The target is ribosomal RNA large subunit methyltransferase H from Syntrophobacteraceae.

Target sequence: MKIRLLFVGKTNLPEVESGVARYVERIRRYAPITVRTVRAEKIGKKANEDLVRLKESERLLSAVEARSHLVVWDERGRLMTSEEFAAFLGDLEKRAVPETCMAVGGPLGFASTVRERANDLLSLSRMTFPHDLARLLVTEQIYRAFTILKGEPYHK

Starting binder sequence: GLSPEEALEAEFEDMVEIFAKALVAVIRYYYPGDPRADEIMREYIRGAARILRDPYGEEEVARRLLERYEIEDEAERRR

Co-folded model of the target and the binder:
């Protein structure tokens, strides 16, 4: 099963970028993984947040192939333990899903069109976190899920 | 090479370092020059520790992160 990480906008935080890259490299031990960042919309003084959210969401969806399983990370999503998330990924692998996309939004989140397309809607927490930190946490949880599936000592 | 125990400890130290660096960078970027920067940093580190505990189940990583920045652990606070 291929993994594709989809982010909205580049991070200005090299430490976050470096952390994500380290976990992506570790995930490659278990699965092919690619990272794609779609362009963020410019937010000016008179920016309409709903329009920005819609445009960013349309760009993200255009990067999702029709056969891909889309997991959207959004505060409205289901909460899972690390073990539940590992089982979730294991189930996708057993069903022979060819590609799983993991989408993490920008500061404005996603439009409803992304949630409607999503095959699964997951959440890290009911609390709000900067989107830069969210992408690091999601990436680390994917690595952890593979270590659980393979019985590696990383988890526990 | 490293023993299994040594490899596990290295993975924990690496995780603590990655999260600590990311949290500090987030605070410096979003709150530059704020006279309350230390309190804001501590609030974010406490938040990360809470997430590491639930839903991630990483009690030890959360405790080490709090210790690294000398932050009182809310779960162990006495009244």
């Amino acid at each position: 099963m291929k993994i594709r990480l989809l982010f909205v906008g580049k991070t200005n935080l090299p430490e976050v970028e470096s952390g994500v890259a380290r976990y992506v490299e570790r995930i490659r031990r278990y699965a092919p993984i690619t990272v794609r960042t779609v362009r963020a919309e410019k937010i000016g003084k008179k920016a309409n947040e709903d329009l920005v959210r819609l445009k960013e969401s349309e760009r993200l969806l255009s990067a999702v192939e029709a056969r891909s399983h889309l997991v959207v990370w959004d505060e409205r999503g289901r909460l899972m333990t690390s073990e539940e998330f590992a089982a979730f990924l294991g189930d996708l692998e057993k069903r022979a899903v060819p590609e799983t996309c993991m989408a993490v939004g920008g500061p404005l989140g996603f439009a409803s069109t992304v949630r409607e397309r999503a095959n699964d809607l997951l959440s890290l927490s009911r609390m709000t976190f900067p989107h830069d930190l969210a992408r690091l946490l999601v990436t680390e949880q994917i690595y952890r899920a593979f270590t659980i599936l393979k019985g590696e000592p990383y988890h526990k | 090479g490293l023993s299994p125990e040594e490899a596990l400890e290295a993975e924990f130290e690496d995780m603590v370092e990655i999260f600590a660096k990311a949290l500090v960078a987030v605070i410096r970027y979003y709150y530059p020059g704020d006279p309350r920067a230390d309190e804001i940093m501590r609030e974010y580190i406490r938040g990360a520790a809470r997430i590491l505990r639930d839903p991630y189940g990483e009690e030890e990583v959360a405790r080490r992160l709090l210790e690294r920045y000398e932050i009182e652990d809310e779960a162990e606070r006495r009244r």

Nothing here rests on binding measurements: every structure and every effect is a computed prediction.

Up, down or flat: how does the p.Phe12Leu/p.Ala48Met mutant affect predicted binding?

Result: Up. The starting binder has no reliable placement on the target, whereas the mutant docks with Leu12, in its first helix, against the target's Tyr154. Met48, in the second helix, makes no consistent contact, but neither replacement can be credited separately. Both are kept, and the mutant becomes the parent, the design to beat.

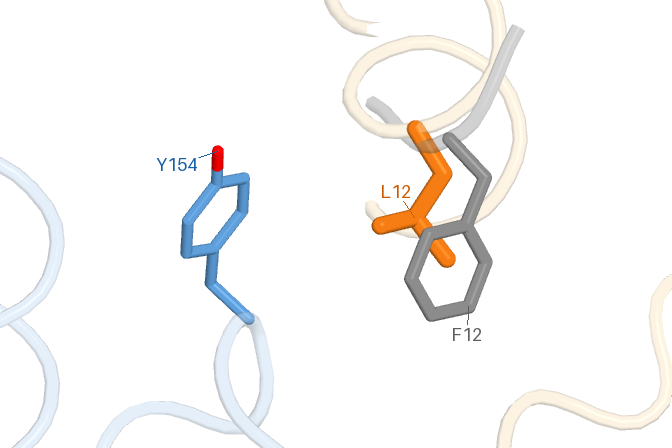
Replacement p.Phe12Leu near target Tyr154, with the old side chain gray, the new one orange and the target's residues blue. Throughout, dashed lines are the polar contacts of just the one model drawn; the text goes by what most predictions agree on, which may be fewer bonds.

If p.Ile18Met were built, would it be expected to bind better than the parent?

Result: Probably not; it is predicted to fall short. The parent's Ile18, in the first helix, rests against target Gly19, Arg22, Tyr23 and Leu136. With methionine, the binding arrangement becomes uncertain. A compact, branched side chain may fit this patch better than a long, flexible one.

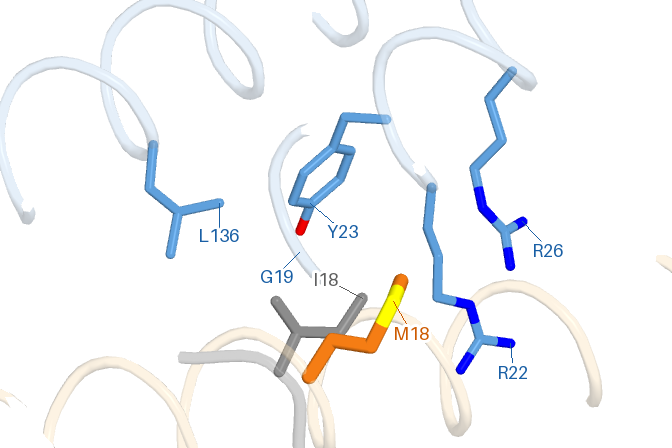
Replacement p.Ile18Met with target Gly19, Arg22, Tyr23, Arg26 and Leu136.

Is p.Asp14Glu harmful or helpful to the modelled complex?

Result: Helpful. Asp14, in the binder's first helix, already forms salt bridges with target Arg22 and Arg26. Glutamate keeps them and also lies against Arg22, plausibly thanks to its extra methylene group. The binder's Glu11 now pairs with Arg26 too, and its Tyr56 hydrogen-bonds to the backbone of target Tyr154. This mutant becomes the parent.

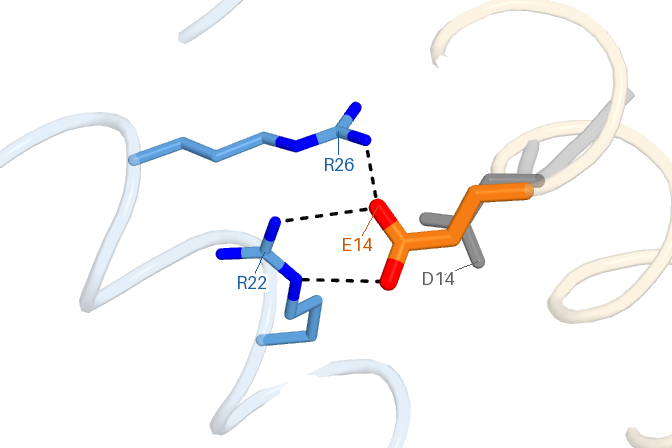
Replacement p.Asp14Glu with target Arg22 and Arg26.

Does predicted binding go up, go down or stay flat with p.Asp54His?

Result: Flat. Neither aspartate nor histidine at this binder loop position keeps a steady hold on the target, which may be why removing the negative charge matters little. The parent stays.

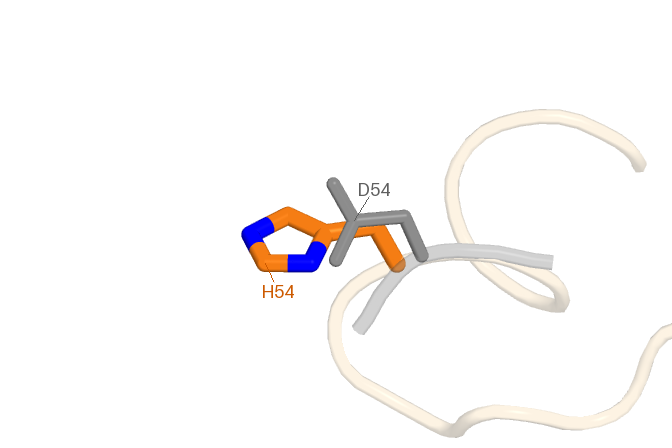
Replacement p.Asp54His, with no target residue near enough to draw.

Would p.Pro55Phe outdo the parent in predicted binding?

Result: Probably not; they come out even. In the binder's loop, Pro55 touches target Lys156, while phenylalanine reaches Leu79 and makes a backbone-to-backbone hydrogen bond with Ser82. Contacts shift elsewhere too: binder Tyr44 gains target Pro130, for instance, while binder Phe19 loses target Tyr23. Gains and losses appear to cancel, and proline is retained.

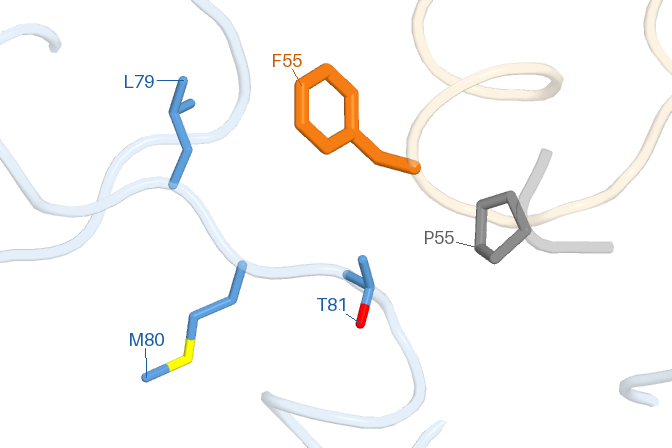
Replacement p.Pro55Phe, with the old binder overlaid on the new pose, near target Leu79, Met80 and Thr81.

Is p.Ala25Ile predicted to harm or help the complex?

Result: Harmful, and severely so. Ala25, in the binder's first helix, sits against target Glu15, and with isoleucine no dependable docking emerges. The likely explanation is that the surfaces meet too closely here to admit a branched side chain. Alanine stays.

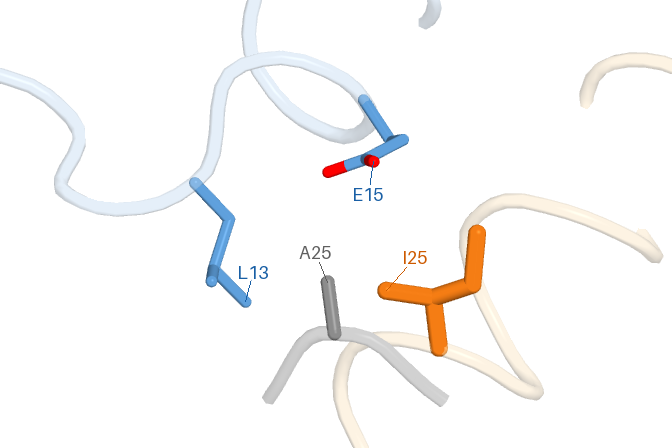
Replacement p.Ala25Ile with target Leu13 and Glu15.

Up, down or flat: where does p.Leu12Ile/p.Glu14Leu take predicted binding?

Result: Down. Binder Leu12 only grazes target Tyr154, and isoleucine loses even that. Leu14 still touches target Arg22 but cannot form glutamate's salt bridges to Arg22 and Arg26. Binder Glu11 also loses its packing on target Arg26 and Tyr143, and a new salt bridge from binder Glu58 to target Lys156 apparently does not compensate. The blame cannot be divided between the replacements, and both are dropped.

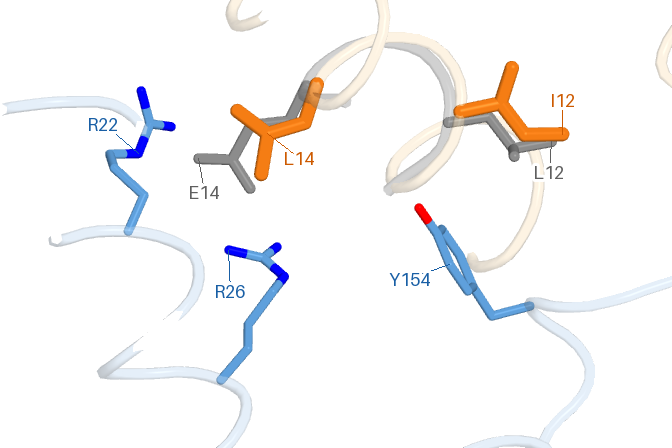
Replacements p.Leu12Ile/p.Glu14Leu with target Arg22, Arg26 and Tyr154.

Assuming p.Ala62Arg were made, would it be expected to beat the parent at binding?

Result: Most likely, yes, and by a wide margin. Position 62 is in the binder's third helix, and neither alanine nor arginine there has a steady target contact. Elsewhere, binder Leu8 gains target Tyr154, binder Ala25 gains target Leu13, and binder Tyr30 hydrogen-bonds to target His131, while some other contacts disappear. Arginine may act indirectly through the binder's fold, but the contacts do not explain so large a gain. This mutant becomes the parent.

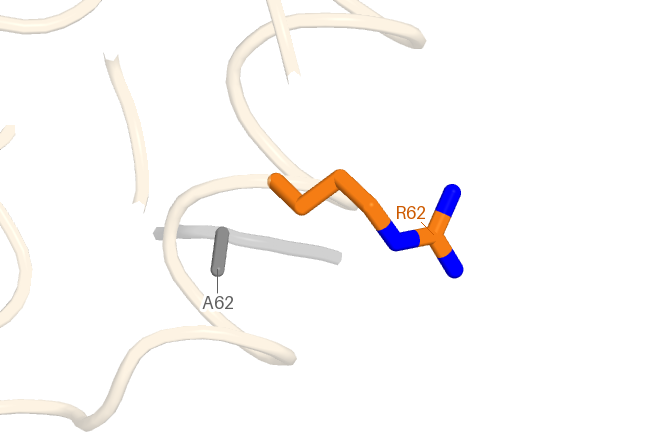
Replacement p.Ala62Arg, with the old binder overlaid on the new pose and no target residue near enough to draw.

Is p.Leu12Tyr/p.Glu43Met harmful or helpful in the prediction?

Result: Neither; it is roughly neutral. Binder Tyr12 gives up leucine's contact with target Tyr154. In the binder's second helix, Met43 settles against target Met127, which glutamate only brushes. One hydrophobic contact may simply stand in for another, and the parent is kept.

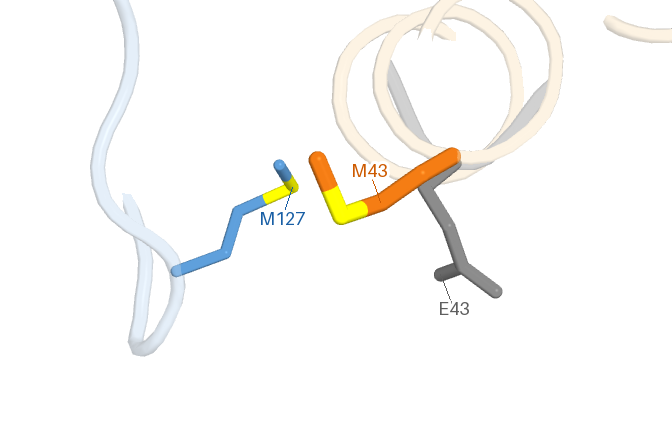
Replacement p.Glu43Met with target Met127.

How does p.Glu11Asp move predicted binding: up, down or flat?

Result: Flat. Glu11, in the binder's first helix, lies against target Arg26, Tyr143 and Tyr154, with a salt bridge to Arg26 and a hydrogen bond to Tyr143. The shorter aspartate loses Tyr143 but keeps the salt bridge and the Tyr154 contact, which seem to suffice. Glutamate stays.

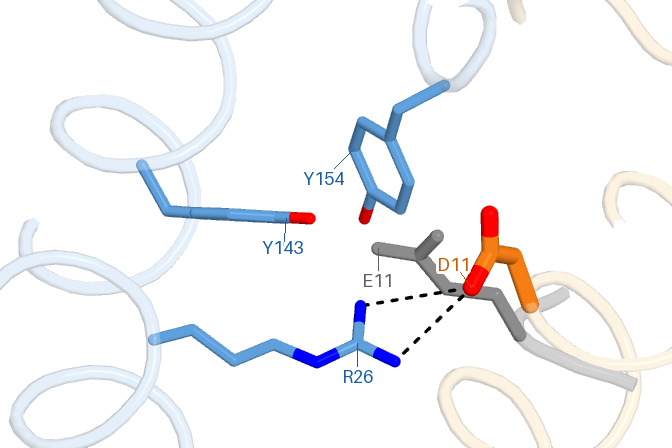
Replacement p.Glu11Asp with target Arg26, Tyr143 and Tyr154.

Would a p.Val26Ile binder be expected to surpass the parent?

Result: Probably not; they are predicted to tie. Val26, in the binder's first helix, touches target Leu13 and Pro130, and isoleucine also reaches Val16, Asp132 and Leu133. However, binder Ala25 loses target Leu13, and binder Met48 loses target Phe129. There seems to be room for the extra carbon but no net reward, so valine remains.

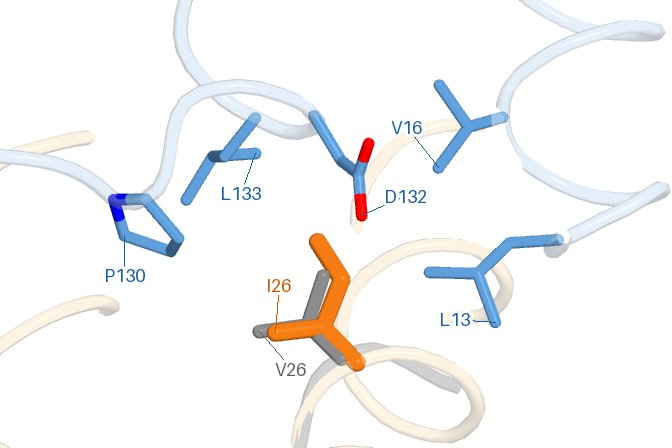
Replacement p.Val26Ile with target Leu13, Val16, Pro130, Asp132 and Leu133.

Does p.Leu12Tyr/p.Tyr29Lys hurt or help the computed complex?

Result: Neither, on balance. Binder Tyr12 again misses target Tyr154. Further along the same helix, Tyr29 lies against target Asn12 and Leu13 and hydrogen-bonds to Asn12. Lysine keeps Leu13, hydrogen-bonds to the Thr11 backbone and forms a salt bridge with Asp132. This polar edge of the target appears to accept either arrangement, and the parent stands.

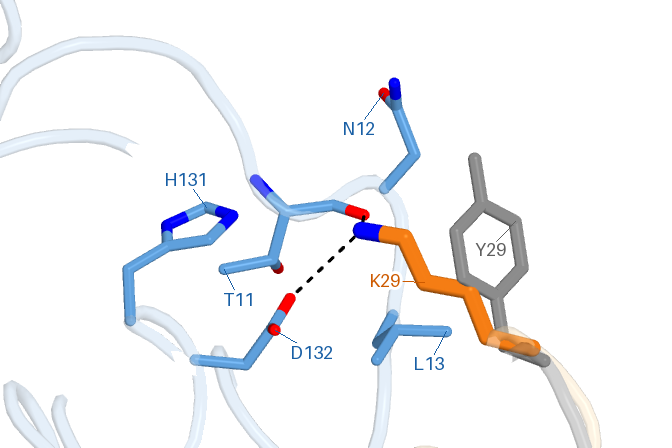
Replacement p.Tyr29Lys with target Thr11, Asn12, Leu13, His131 and Asp132.

Up, down or flat: what does p.Ile18Phe/p.Phe19Tyr do to predicted binding?

Result: Down, steeply. Of Ile18's target partners, Arg22, Tyr23 and Leu136, phenylalanine keeps only Arg22. The binder's neighboring Phe19 rests on target Tyr23, Leu136, Leu137 and Glu140; tyrosine hydrogen-bonds to the Leu136 backbone but loses Tyr23 and Glu140. Binder Glu11 also parts from target Tyr143. Added bulk and a hydroxyl may together disturb a snug, largely hydrophobic patch. Neither replacement is kept.

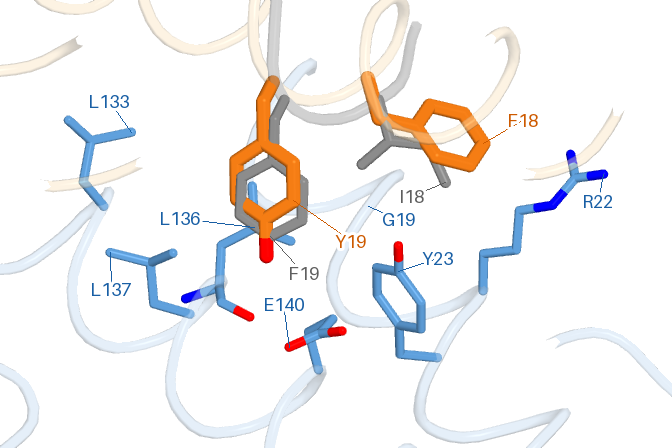
Replacements p.Ile18Phe/p.Phe19Tyr with target Gly19, Arg22, Tyr23, Leu133, Leu136, Leu137 and Glu140.

If built, would p.Ile18Ser/p.Phe19Trp be predicted to bind better than the parent?

Result: Probably not; it falls far short. Binder Ser18 hydrogen-bonds to target Arg22 but abandons isoleucine's packing. Trp19 retains phenylalanine's partners, adds target Leu133 and hydrogen-bonds to Tyr23. Losing the hydrophobic side chain at 18 is a plausible cause, though tryptophan's bulk may contribute. The parent stays.

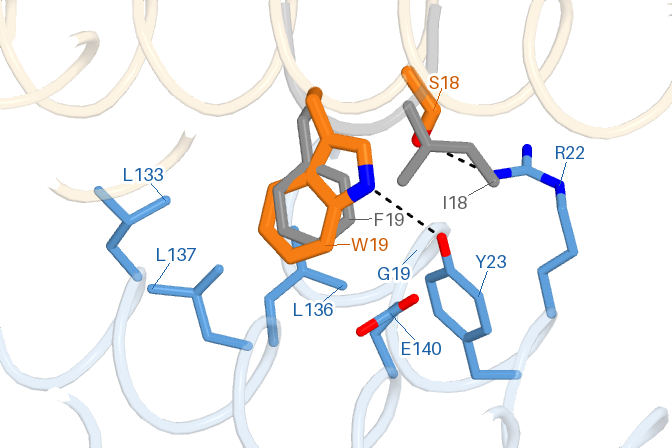
Replacements p.Ile18Ser/p.Phe19Trp with target Gly19, Arg22, Tyr23, Leu133, Leu136, Leu137 and Glu140.

Is p.Glu11Asp/p.Asp54Ala expected to be harmful or helpful?

Result: Neither; it is about neutral. Binder Asp11 again keeps target Arg26 and Tyr154 while losing Tyr143. In the current parent, Asp54 touches target His155, hydrogen-bonds through its backbone to Arg144, and sits near the like-charged Glu83. Alanine preserves the contacts and removes that charge, yet the pair brings no net benefit and is not kept.

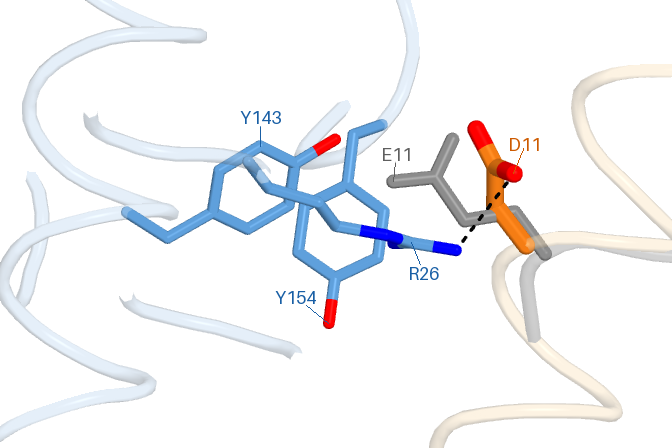
Replacement p.Glu11Asp with target Arg26, Tyr143 and Tyr154.

Is predicted binding up, down or flat for p.Glu14Trp?

Result: Flat. Binder Trp14 gives up the salt bridges to target Arg22 and Arg26 but spreads across both arginines and Tyr23. Binder Glu17 picks up a salt bridge to Arg22, while binder Glu11 loses its hydrogen bond to target Tyr143. Aromatic rings pair well with arginine, so broad packing may substitute for charge here. Glutamate is retained.

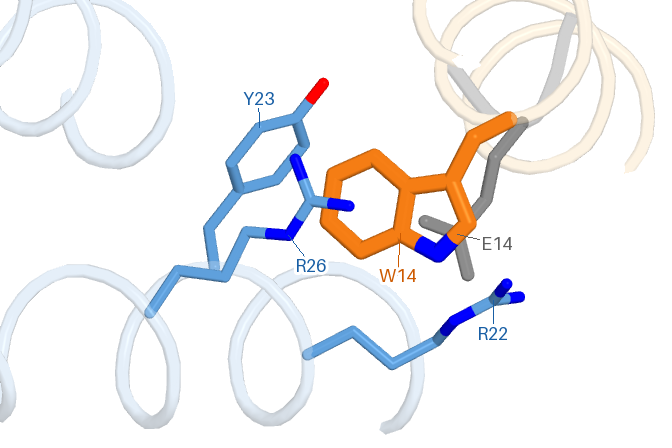
Replacement p.Glu14Trp with target Arg22, Tyr23 and Arg26.

Would p.Leu8Glu be expected to bind better than the parent?

Result: Probably not; they look even. Leu8, early in the binder's first helix, touches target Pro153 and Tyr154, whereas glutamate finds no steady partner. That packing appears dispensable, and the parent is kept.

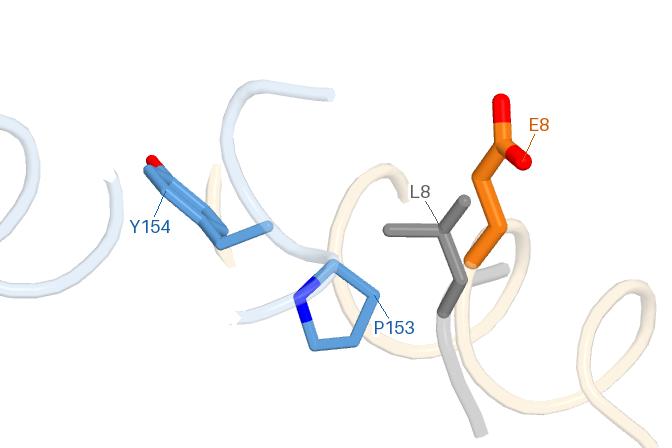
Replacement p.Leu8Glu with target Pro153 and Tyr154.

The best design overall is p.Phe12Leu/p.Asp14Glu/p.Ala48Met/p.Ala62Arg, with a confidently modelled interface and far better predicted binding than the start.

Final sequence: GLSPEEALEAELEEMVEIFAKALVAVIRYYYPGDPRADEIMREYIRGMARILRDPYGEEEVRRRLLERYEIEDEAERRR

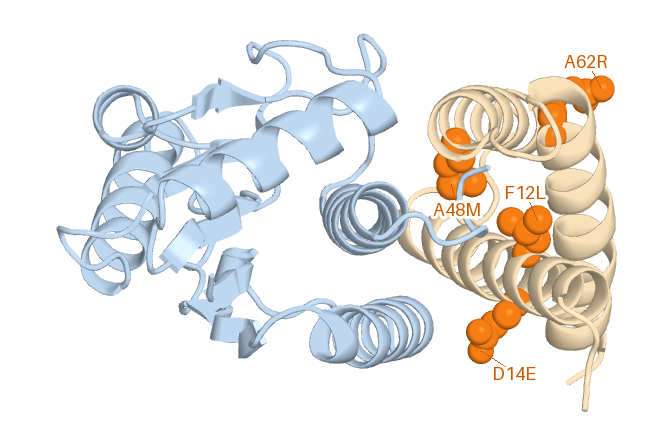
The final complex, with the target pale blue, the binder pale orange and the side chains that differ from the start as orange spheres.

What do the predictions favor against this target?

They favor a first helix with Ile18 and Phe19 on the target's largely hydrophobic patch around Tyr23, Leu136 and Leu137, and a small alanine at binder position 25. Acidic side chains at binder positions 11 and 14 suit target Arg22 and Arg26. Position 11 accepts glutamate or aspartate, while at 14 glutamate beats aspartate and tryptophan does about as well as glutamate.

In the final model, the binder's Tyr44, Met48, Ile51 and Leu52 extend the hydrophobic contact around target Phe129 and Leu137, and its Tyr30 hydrogen-bonds to target His131 and Asp132, though none was tested alone. Arg62 is strongly favored despite having no steady target contact. Binder positions 8, 26, 29, 43, 54 and 55 tolerate the replacements tried.

The predictions argue against isoleucine at 25, methionine at 18, isoleucine at 12 combined with leucine at 14, and the paired changes tried at 18 and 19, even though those add hydrogen bonds.